# Side-chain replacements in an antibody Fv against a cyanobacterial metal-binding protein

The starting design is an antibody Fv modelled against a largely helical surface of its target, a metal-binding protein from Cyanophyceae.

Starting design: VH: QVQLVQSGAEVKKPGASVKVSCKASGYTFTDHDMNWVRQATGQGLEWMGWMNLDYGFTGYAQKFQGRVTMTRNTSISTAYMELSSLRSEDTAVYYCARTLGQNYKTPVFAMAVWGQGTTVTVSS VL: QSVLTQPPSVSAAPGQKVTISCSGSSSNIGSYLVYWYQQLPGTAPKLLIYSDNKRPSGIPDRFSGSKSGTSATLGITGLQTGDEADYYCGTLDWSGGVSVVFGGGTKLTVL

Target sequence, possibly one domain of the protein: MSKHILFVCKSCNSVHSDGIDYEKAEGTVLLNQLLNLYQNWSHQDELDIHPIGCLWTCSRPCSVAFSGTNKATYLFTKVPAAAAAALLQFSQLYLASKDGNIPWKQFPEVLQSAEVAKIPSV

Predicted structure:
């Protein structure tokens, strides 16, 4: 098991004001785009992508969480379905960090606009 | 036998559009991503974009954003690339290329199966 | 200039070894897996190496790939006249939004 995990909520979906139902949940769209990039990523053996059904944040799609042994945990909400590349860029910063402390100014721009909770390591 | 067969050569005037088709056979069409790559005479390879054929989402090279549209018709196992507002520098061979393995199991750039190419000539 | 830099040409005699370099940056080769393509004259490109150092079925083991830092290398041993081709490296690049980049290509001549 990798020391690092990116959890992706695959079930989250938003309702659009135009009344149109999307065929697939936004979390599933994000997950699939992320998996395509991840298969091209040099660090895929250092971090696992773990799809889950719920992060208890379904009112704020899309939701992902970064966790690693002895590192702070990051929960991002309101992550756009198009943000797969930014998630891998953050993953690389997270892998390189000693304790999971990453200055906000180093976040990829799209994640600076998302909502984030940082949970200190125990 | 896995095969990609592209539509025939096209001659176009500047400002027109071209739509190149790529018919797949010998495998389950929606199980693999499709790339489009072009090559001008005597030049290198230039990636135009890719499409996930199962979900239908695309990623386009920034250079072609706004001019390229990639579509598919899954009932006839055919992918399409349309390039609009053609210029003389768009004269090239256009290739479709399928990934080596199934979606999400191999990188989108493990492009192991290529079409024969479609020559598009843009001249006034 | 290509984002990935390859020598424009290399040459060697039949039976010899040649290497083809591909230099990039942290936004491409330093982050993403590298692919190599062979393009024989008048034909479509052919996948030669994927995921830095893996060979598809049907590619002989005299073709090899390696990567160190932001540089990748294609190695060809036991050169044959049929190896005369253009060789391209390729990978993803994130610096201007996610896109695919190729090297400018290297023409191999077998003398």
């Amino acid at each position: 098991m990798s020391k690092h995990i990116l959890f992706v909520c695959k079930s989250c979906n938003s309702v659009h004001s135009d009344g149109i139902d999307y065929e697939k949940a936004e979390g599933t769209v994000l997950l699939n785009q992320l998996l395509n990039l991840y298969q091209n990523w040099s660090h895929q053996d250092e971090l696992d992508i773990h799809p889950i059904g719920c992060l208890w944040t379904c009112s704020r799609p899309c939701s992902v969480a970064f966790s690693g042994t002895n590192k702070a945990t990051y929960l991002f909400t309101k992550v756009p379905a198009a943000a797969a590349a930014a998630l891998l860029q953050f993953s690389q910063l997270y892998l390189a960090s000693k304790d999971g402390n990453i200055p906000w100014k180093q976040f990829p721009e799209v994640l600076q606009s998302a909502e984030v909770a940082k949970i200190p390591s125990v | 036998q896995v095969q990609l067969v592209q539509s025939g050569a096209e001659v176009k005037k500047p400002g027109a559009s071209v739509k190149v088709s790529c018919k797949a056979s010998g495998y389950t069409f929606t199980d693999h991503d499709m790339n489009w790559v072009r090559q001008a005479t005597g030049q290198g390879l230039e990636w135009m974009g890719w499409m996930n054929l199962d979900y239908g989402f695309t990623g386009y090279a920034q250079k072609f954003q706004g001019r390229v549209t990639m579509t598919r018709n899954t009932s006839i196992s055919t992918a399409y690339m349309e390039l609009s507002s053609l210029r003389s520098e768009d004269t090239a061979v256009y290739y479709c290329a399928r990934t080596l393995g199934q979606n999400y199991k191999t990188p989108v750039f493990a492009m192991a199966v290529w079409g024969q190419g479609t020559t598009v000539t843009v001249s006034s | 200039q290509s984002v990935l830099t390859q020598p424009p040409s290399v040459s060697a005699a039949p039976g010899q070894k040649v290497t083809i370099s591909c230099s990039g940056s942290s936004s491409n080769i330093g982050s993403y897996l590298v692919y190599w393509y062979q393009q024989l004259p008048g034909t479509a490109p052919k996948l030669l190496i994927y995921s830095d150092n893996k060979r598809p079925s049907g590619i002989p083991d005299r073709f090899s790939g390696s990567k160190s830092g932001t540089s990748a290398t294609l190695g060809i041993t036991g050169l044959q006249t049929g190896d005369e081709a253009d060789y391209y490296c390729g990978t993803l690049d994130w610096s201007g939004g996610v896109s695919v980049v190729f090297g400018g290509g290297t023409k191999l001549t077998v003398l």

Binder residues carry the label VH or VL, and unlabelled residues belong to the target. Numbering is sequential along each chain.

The VH loops CDR-H2 and CDR-H3 lie along a target helix from N32 to Q39. CDR-L1 meets the end of that helix and the following loop, pairing its backbone with those of N40 and S42. CDR-L3 touches L37 and N40 and reaches A85 and Q89 on another helix.

All structures and binding changes here come from computational prediction, with no laboratory measurement. Each round makes one or two replacements in the template, meaning the best design so far, and is judged against it.

## Round 1: VH P107->K and VL Y32->D

If VH P107->K and VL Y32->D were made together, binding would probably be severely compromised. In the template, the proline rests against Q39, while the tyrosine lies against N40 and W41 and hydrogen-bonds through its backbone to S42. The variant cannot be placed reliably, so its contacts are unknown. Trading an aromatic ring for a short, charged group plausibly costs packing, but this round cannot separate the two replacements. Neither is kept.

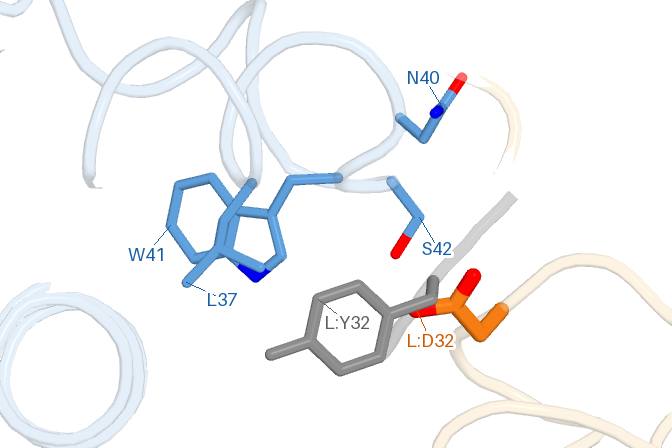
VL Y32->D beside target L37, N40, W41 and S42, with the old side chain gray, the new one orange and target residues blue. Only one of the repeated predictions is pictured each time, with dashes for its possible hydrogen bonds; some don't hold up in repeat predictions, and the text doesn't count them.

## Round 2: VH P107->K

Computed against the template, VH P107->K alone is negative for binding. Lysine still touches Q39, but VH Y104 loses N32 and N36, and VH V108 loses N36. New contacts from VH F109 to N36 and VL L92 to L37 apparently do not compensate, and the proline stays. The milder loss suggests that VL Y32->D adds damage of its own in round 1.

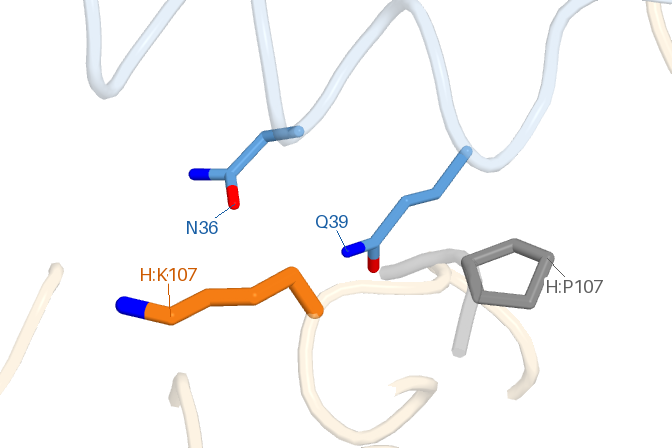
VH P107->K near target N36 and Q39, with the old binder laid onto the new pose.

## Round 3: VL S31->L

What VL S31->L is predicted to produce is weaker binding. The serine makes two hydrogen bonds with S42, one of them between the two backbones. The leucine variant has no trustworthy placement, so crowding of this close approach by a larger, nonpolar side chain is only a possible explanation. The template is unchanged.

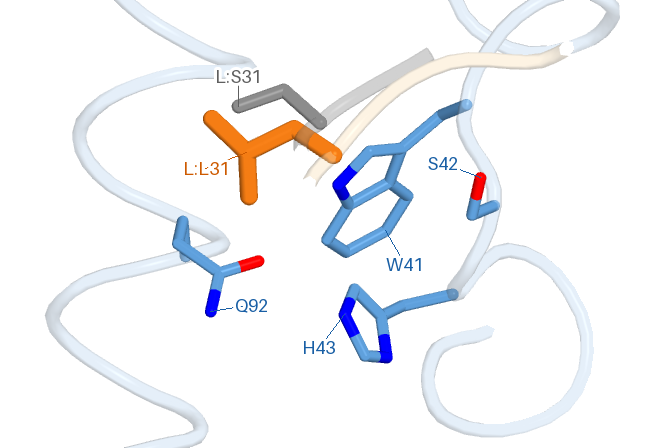
VL S31->L with target W41, S42, H43 and Q92.

## Round 4: VH F57->Y and VH Y104->K

What VH F57->Y and VH Y104->K together do to predicted binding is essentially nothing. VH position 57 gives up N32 and Q33 and only grazes E23. VH position 104 gives up N32, L35, N36 and its backbone hydrogen bond to Q39, which it now just brushes. VH Y55 also loses its packing against N32, while VL L33 gains S42. These aromatic contacts around N32 seem to contribute little in this template. The pair is not carried forward.

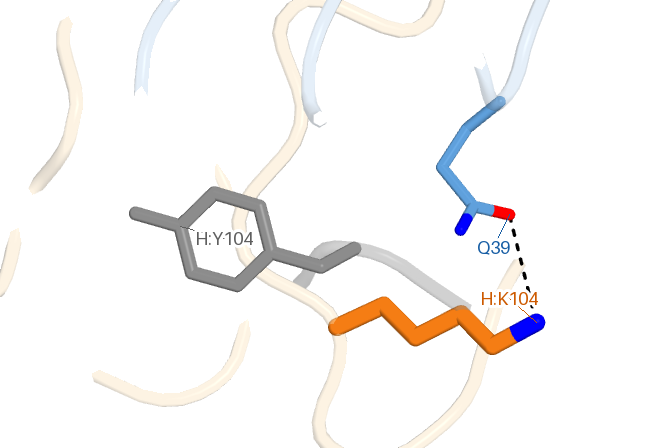
VH Y104->K near target Q39, with the old binder superimposed on the new pose.

## Round 5: VL L92->I

The VL L92->I variant is predicted to bind about as well as the template. Both isomers sit against N40, suggesting that this CDR-L3 position accepts either branching pattern. VH Y104 loses N32 and N36, and VL V98 loses A85, with no evident cost. Leucine is retained.

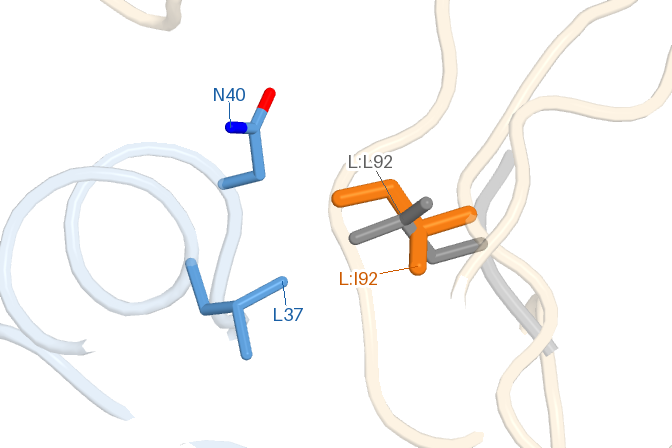
VL L92->I with target L37 and N40.

## Round 6: VL L33->I

If VL L33->I were made, binding would probably weaken. Both residues lie against N40 and share a backbone-to-backbone hydrogen bond with it, so the contacts do not explain the loss. Isoleucine branches closer to the backbone, which might suit this part of CDR-L1 less well. The replacement is dropped.

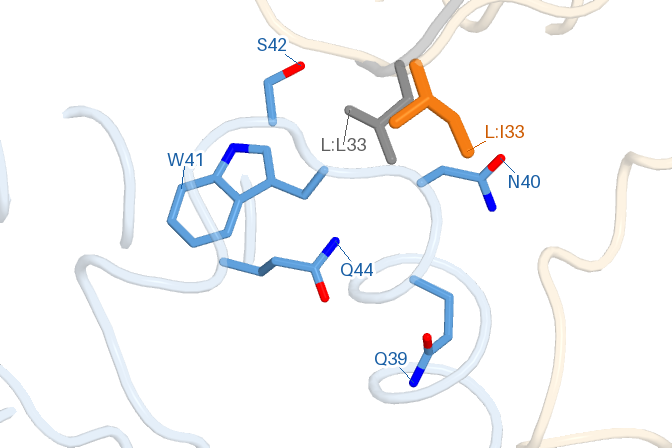
VL L33->I with target Q39, N40, W41, S42 and Q44.

## Round 7: VH Y55->Q and VL L33->K

Computed against the template, VH Y55->Q with VL L33->K is positive for binding. Lysine preserves both interactions with N40, adds contact with W41, and hydrogen-bonds to Q44 and the backbone of Q39. Its long hydrocarbon stem can pack as leucine does while carrying an amino group out to polar partners.

The glutamine gives up the tyrosine's hydrogen bond and packing at N32 and merely skims E23. VH F57 also loses N32, and VH Y104 loses N32 and L35. The new bonds offer a plausible explanation, although neither replacement is tested alone. Both enter the template.

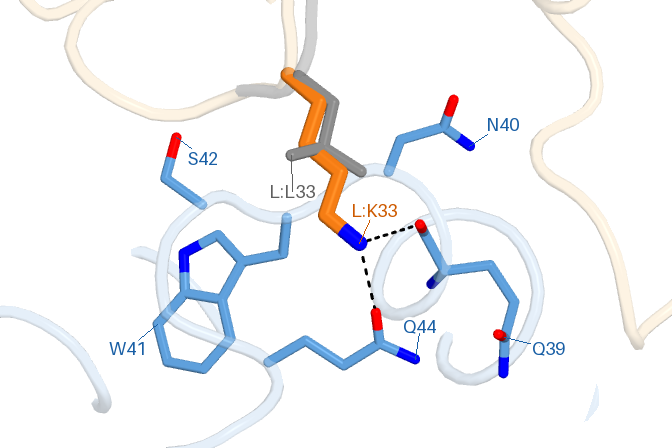
VL L33->K with target Q39, N40, W41, S42 and Q44.

## Round 8: VL S31->I

What VL S31->I produces in the model is much weaker binding. Isoleucine keeps the backbone pairing with S42 and reaches Q89, but the second bond to S42 disappears and VL Y32 loses W41. Together with round 3, this suggests that the position suits a small, polar residue better than a bulky hydrophobic one. Serine stays.

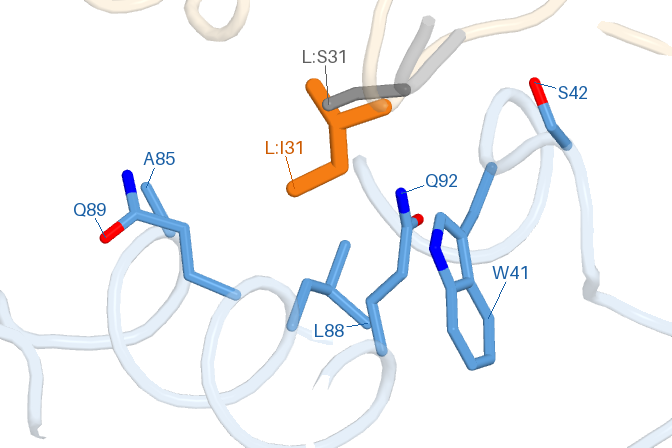
VL S31->I with target W41, S42, A85, L88, Q89 and Q92.

## Round 9: VL K33->D

What VL K33->D does to expected binding is reduce it sharply. Lysine engages Q39, N40, W41 and Q44, whereas the aspartate variant finds no dependable position on the target. Aspartate is shorter and negatively charged, and cannot donate a side-chain hydrogen bond to a backbone carbonyl, so it probably fails to replace the lysine's bonds. Lysine is retained.

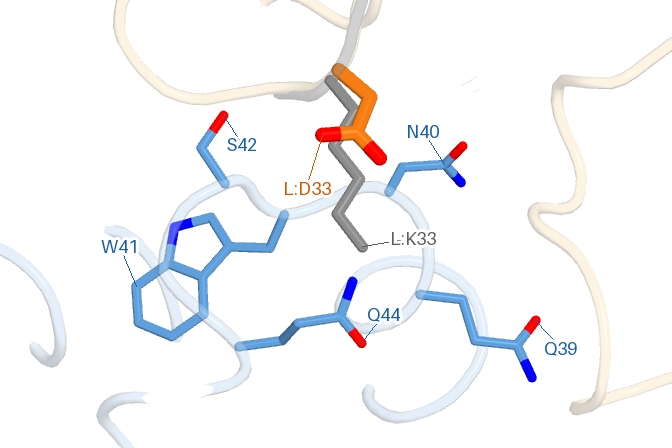
VL K33->D with target Q39, N40, W41, S42 and Q44.

## Round 10: VL G30->D

The VL G30->D variant is hardly different from the template in predicted binding. Glycine's backbone hydrogen bond to Q92, present in the current template, gives way to glancing contacts with S42, H43 and Q92. That bond appears dispensable, but aspartate offers no clear gain and is not adopted.

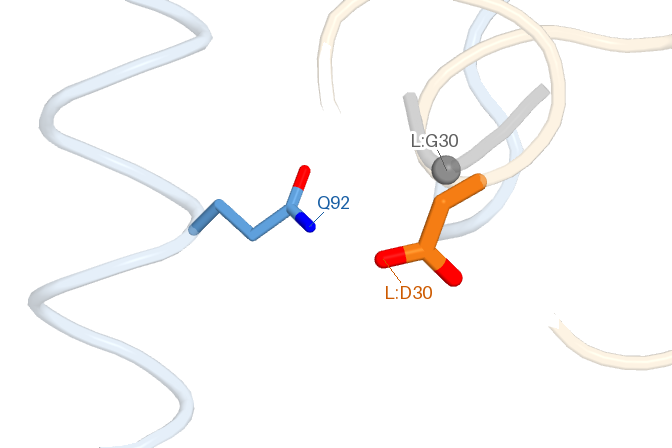
VL G30->D beside target Q92.

## Round 11: VH P107->N

If VH P107->N were made, binding would probably improve. Proline simply rests against Q39 and N40. Asparagine lies against N36, hydrogen-bonds to it, and adds a backbone bond to N40. Elsewhere, VH N103 bonds to N36, VH Y104 regains N32, and VH D54 forms a salt bridge with K24, while VL G30 loses its bond to Q92 and VL K33 loses W41.

Lysine here is unfavorable in the earlier template, so the benefit probably reflects a short amide matching the target's asparagine, beyond mere removal of proline. This variant becomes the template.

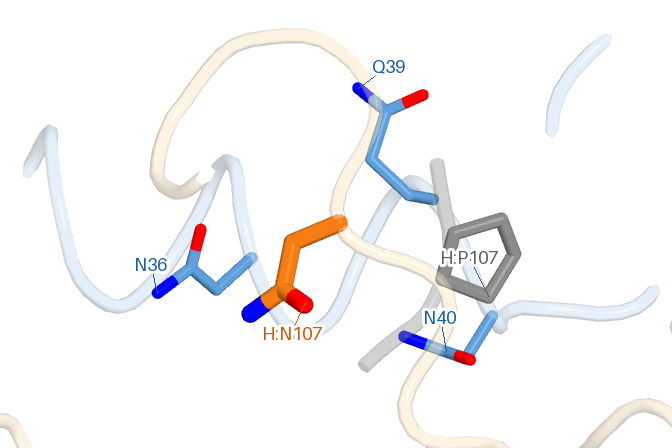
VH P107->N with target N36, Q39 and N40.

## Round 12: VL L92->H

The computed outcome of VL L92->H is strongly negative for binding. Histidine keeps the N40 contact, adds a hydrogen bond to it and touches L37, but the binder shifts. VH W50, VH F57 and VH Y104 gain contacts along the helix, while the K24 salt bridge, the VH N103 bond to N36 and the VH Y104 contact with N32 vanish. Accommodating the ring seems to cost more across the interface than it gains locally. Leucine stays.

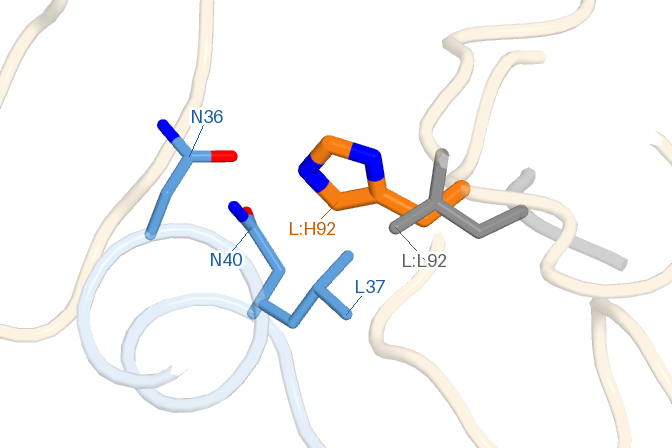
VL L92->H with target N36, L37 and N40.

## Round 13: VH N103->Y and VH Y104->V

What VH N103->Y and VH Y104->V are expected to produce is far weaker binding. Both original residues hydrogen-bond to N36, the tyrosine through its backbone, and the tyrosine also leans on N32 and N36. Neither new residue holds a steady target contact. VH K105 loses its backbone bond to Q39, and VH N107 loses its N36 packing and backbone bond to N40. CDR-H3 appears to loosen as a unit, though the blame cannot be divided. Neither replacement is kept.

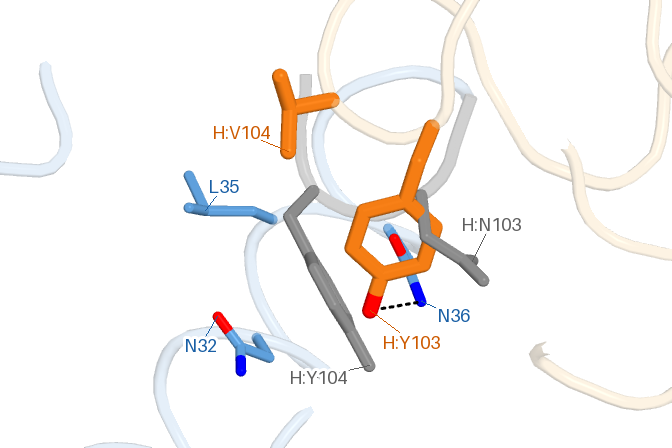
VH N103->Y and VH Y104->V with target N32, L35 and N36.

## Round 14: VH F109->L

What VH F109->L does to modelled binding is reduce it. Leucine preserves the N36 and N40 contacts, including the backbone bond, but no longer reaches L37. VH Y104 releases N36 and VH K105 loses its bond to Q39, although VH N107 gains Q39 and VL K33 regains W41. The larger ring may help support the shape of CDR-H3. Phenylalanine is retained.

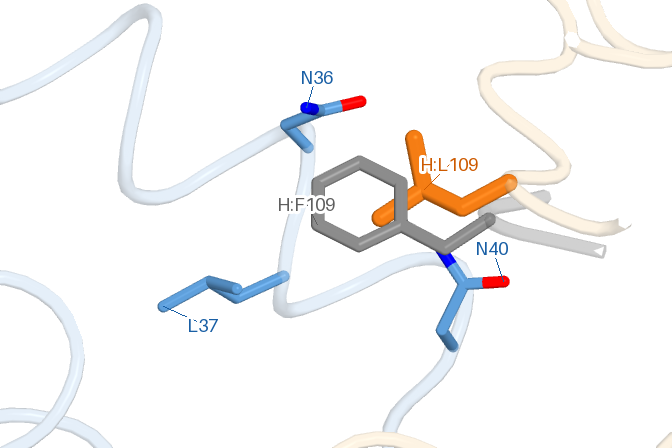
VH F109->L with target N36, L37 and N40.

## Round 15: VL Y32->F

The VL Y32->F variant is predicted to be a stronger binder than the template. Without its hydroxyl, the residue still lies against N40 and W41 and keeps its backbone bond to S42. The differences arise elsewhere: VL S31 bonds to Q92 and VL W94 gains L88 and Q92, while VH F109 loses L37 and VL V98 loses A85. Removing the hydroxyl may let VL settle more closely against the helix bearing Q92. The replacement joins the template.

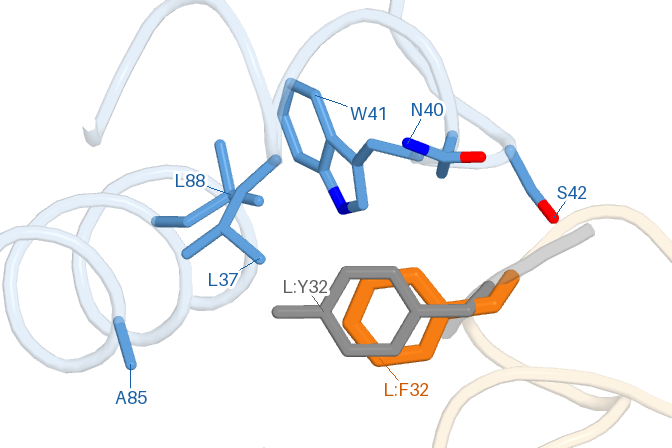
VL Y32->F with target L37, N40, W41, S42, A85 and L88.

## Round 16: VH V108->L

If VH V108->L were made, binding would probably be about the same. Valine only grazes Q39 and N40, whereas the longer leucine settles against Q39. Extra nonpolar contact with this polar residue seems to be worth little, and valine stays.

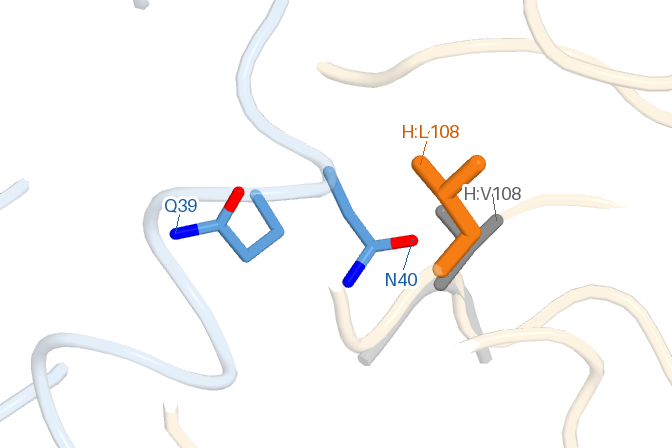
VH V108->L with target Q39 and N40.

## The best design of the series

The round 15 variant ranks highest, with predicted binding far better than the starting design's and a confidently modelled interface. It carries VH Y55->Q, VH P107->N, VL Y32->F and VL L33->K.

Final design: VH: QVQLVQSGAEVKKPGASVKVSCKASGYTFTDHDMNWVRQATGQGLEWMGWMNLDQGFTGYAQKFQGRVTMTRNTSISTAYMELSSLRSEDTAVYYCARTLGQNYKTNVFAMAVWGQGTTVTVSS VL: QSVLTQPPSVSAAPGQKVTISCSGSSSNIGSFKVYWYQQLPGTAPKLLIYSDNKRPSGIPDRFSGSKSGTSATLGITGLQTGDEADYYCGTLDWSGGVSVVFGGGTKLTVL

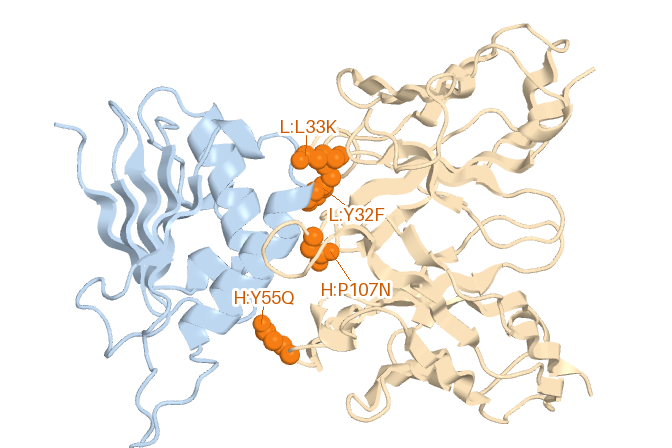
The whole final complex, with the target pale blue, the binder pale orange and side chains that differ from the start as orange spheres.

## What this target wants from a binder

The predictions favor a hydrogen-bonded grip on the target from N36 to Q44, supported by packing. In CDR-L1, they favor a small serine at VL 31 beside S42 and an aromatic ring at VL 32, preferably phenylalanine, against N40 and W41. At VL 33, a long hydrogen-bond donor such as lysine appears to suit Q39 and Q44, though its gain is seen only alongside VH Y55->Q. In CDR-L3, VL 92 accepts leucine or isoleucine, and VL W94 covers L88, Q89 and Q92.

In CDR-H3, the predictions favor asparagine at VH 107 facing N36, phenylalanine at VH 109, and keeping VH N103 and VH Y104 together once the bonds around N36 are in place.

They disfavor bulky aliphatic residues at VL 31, aspartate or isoleucine at VL 33, histidine at VL 92, lysine at VH 107, leucine at VH 109 and probably aspartate at VL 32. An added contact is no guarantee of better predicted binding, particularly when it disturbs the hydrogen bonds that other residues make with N36 or S42.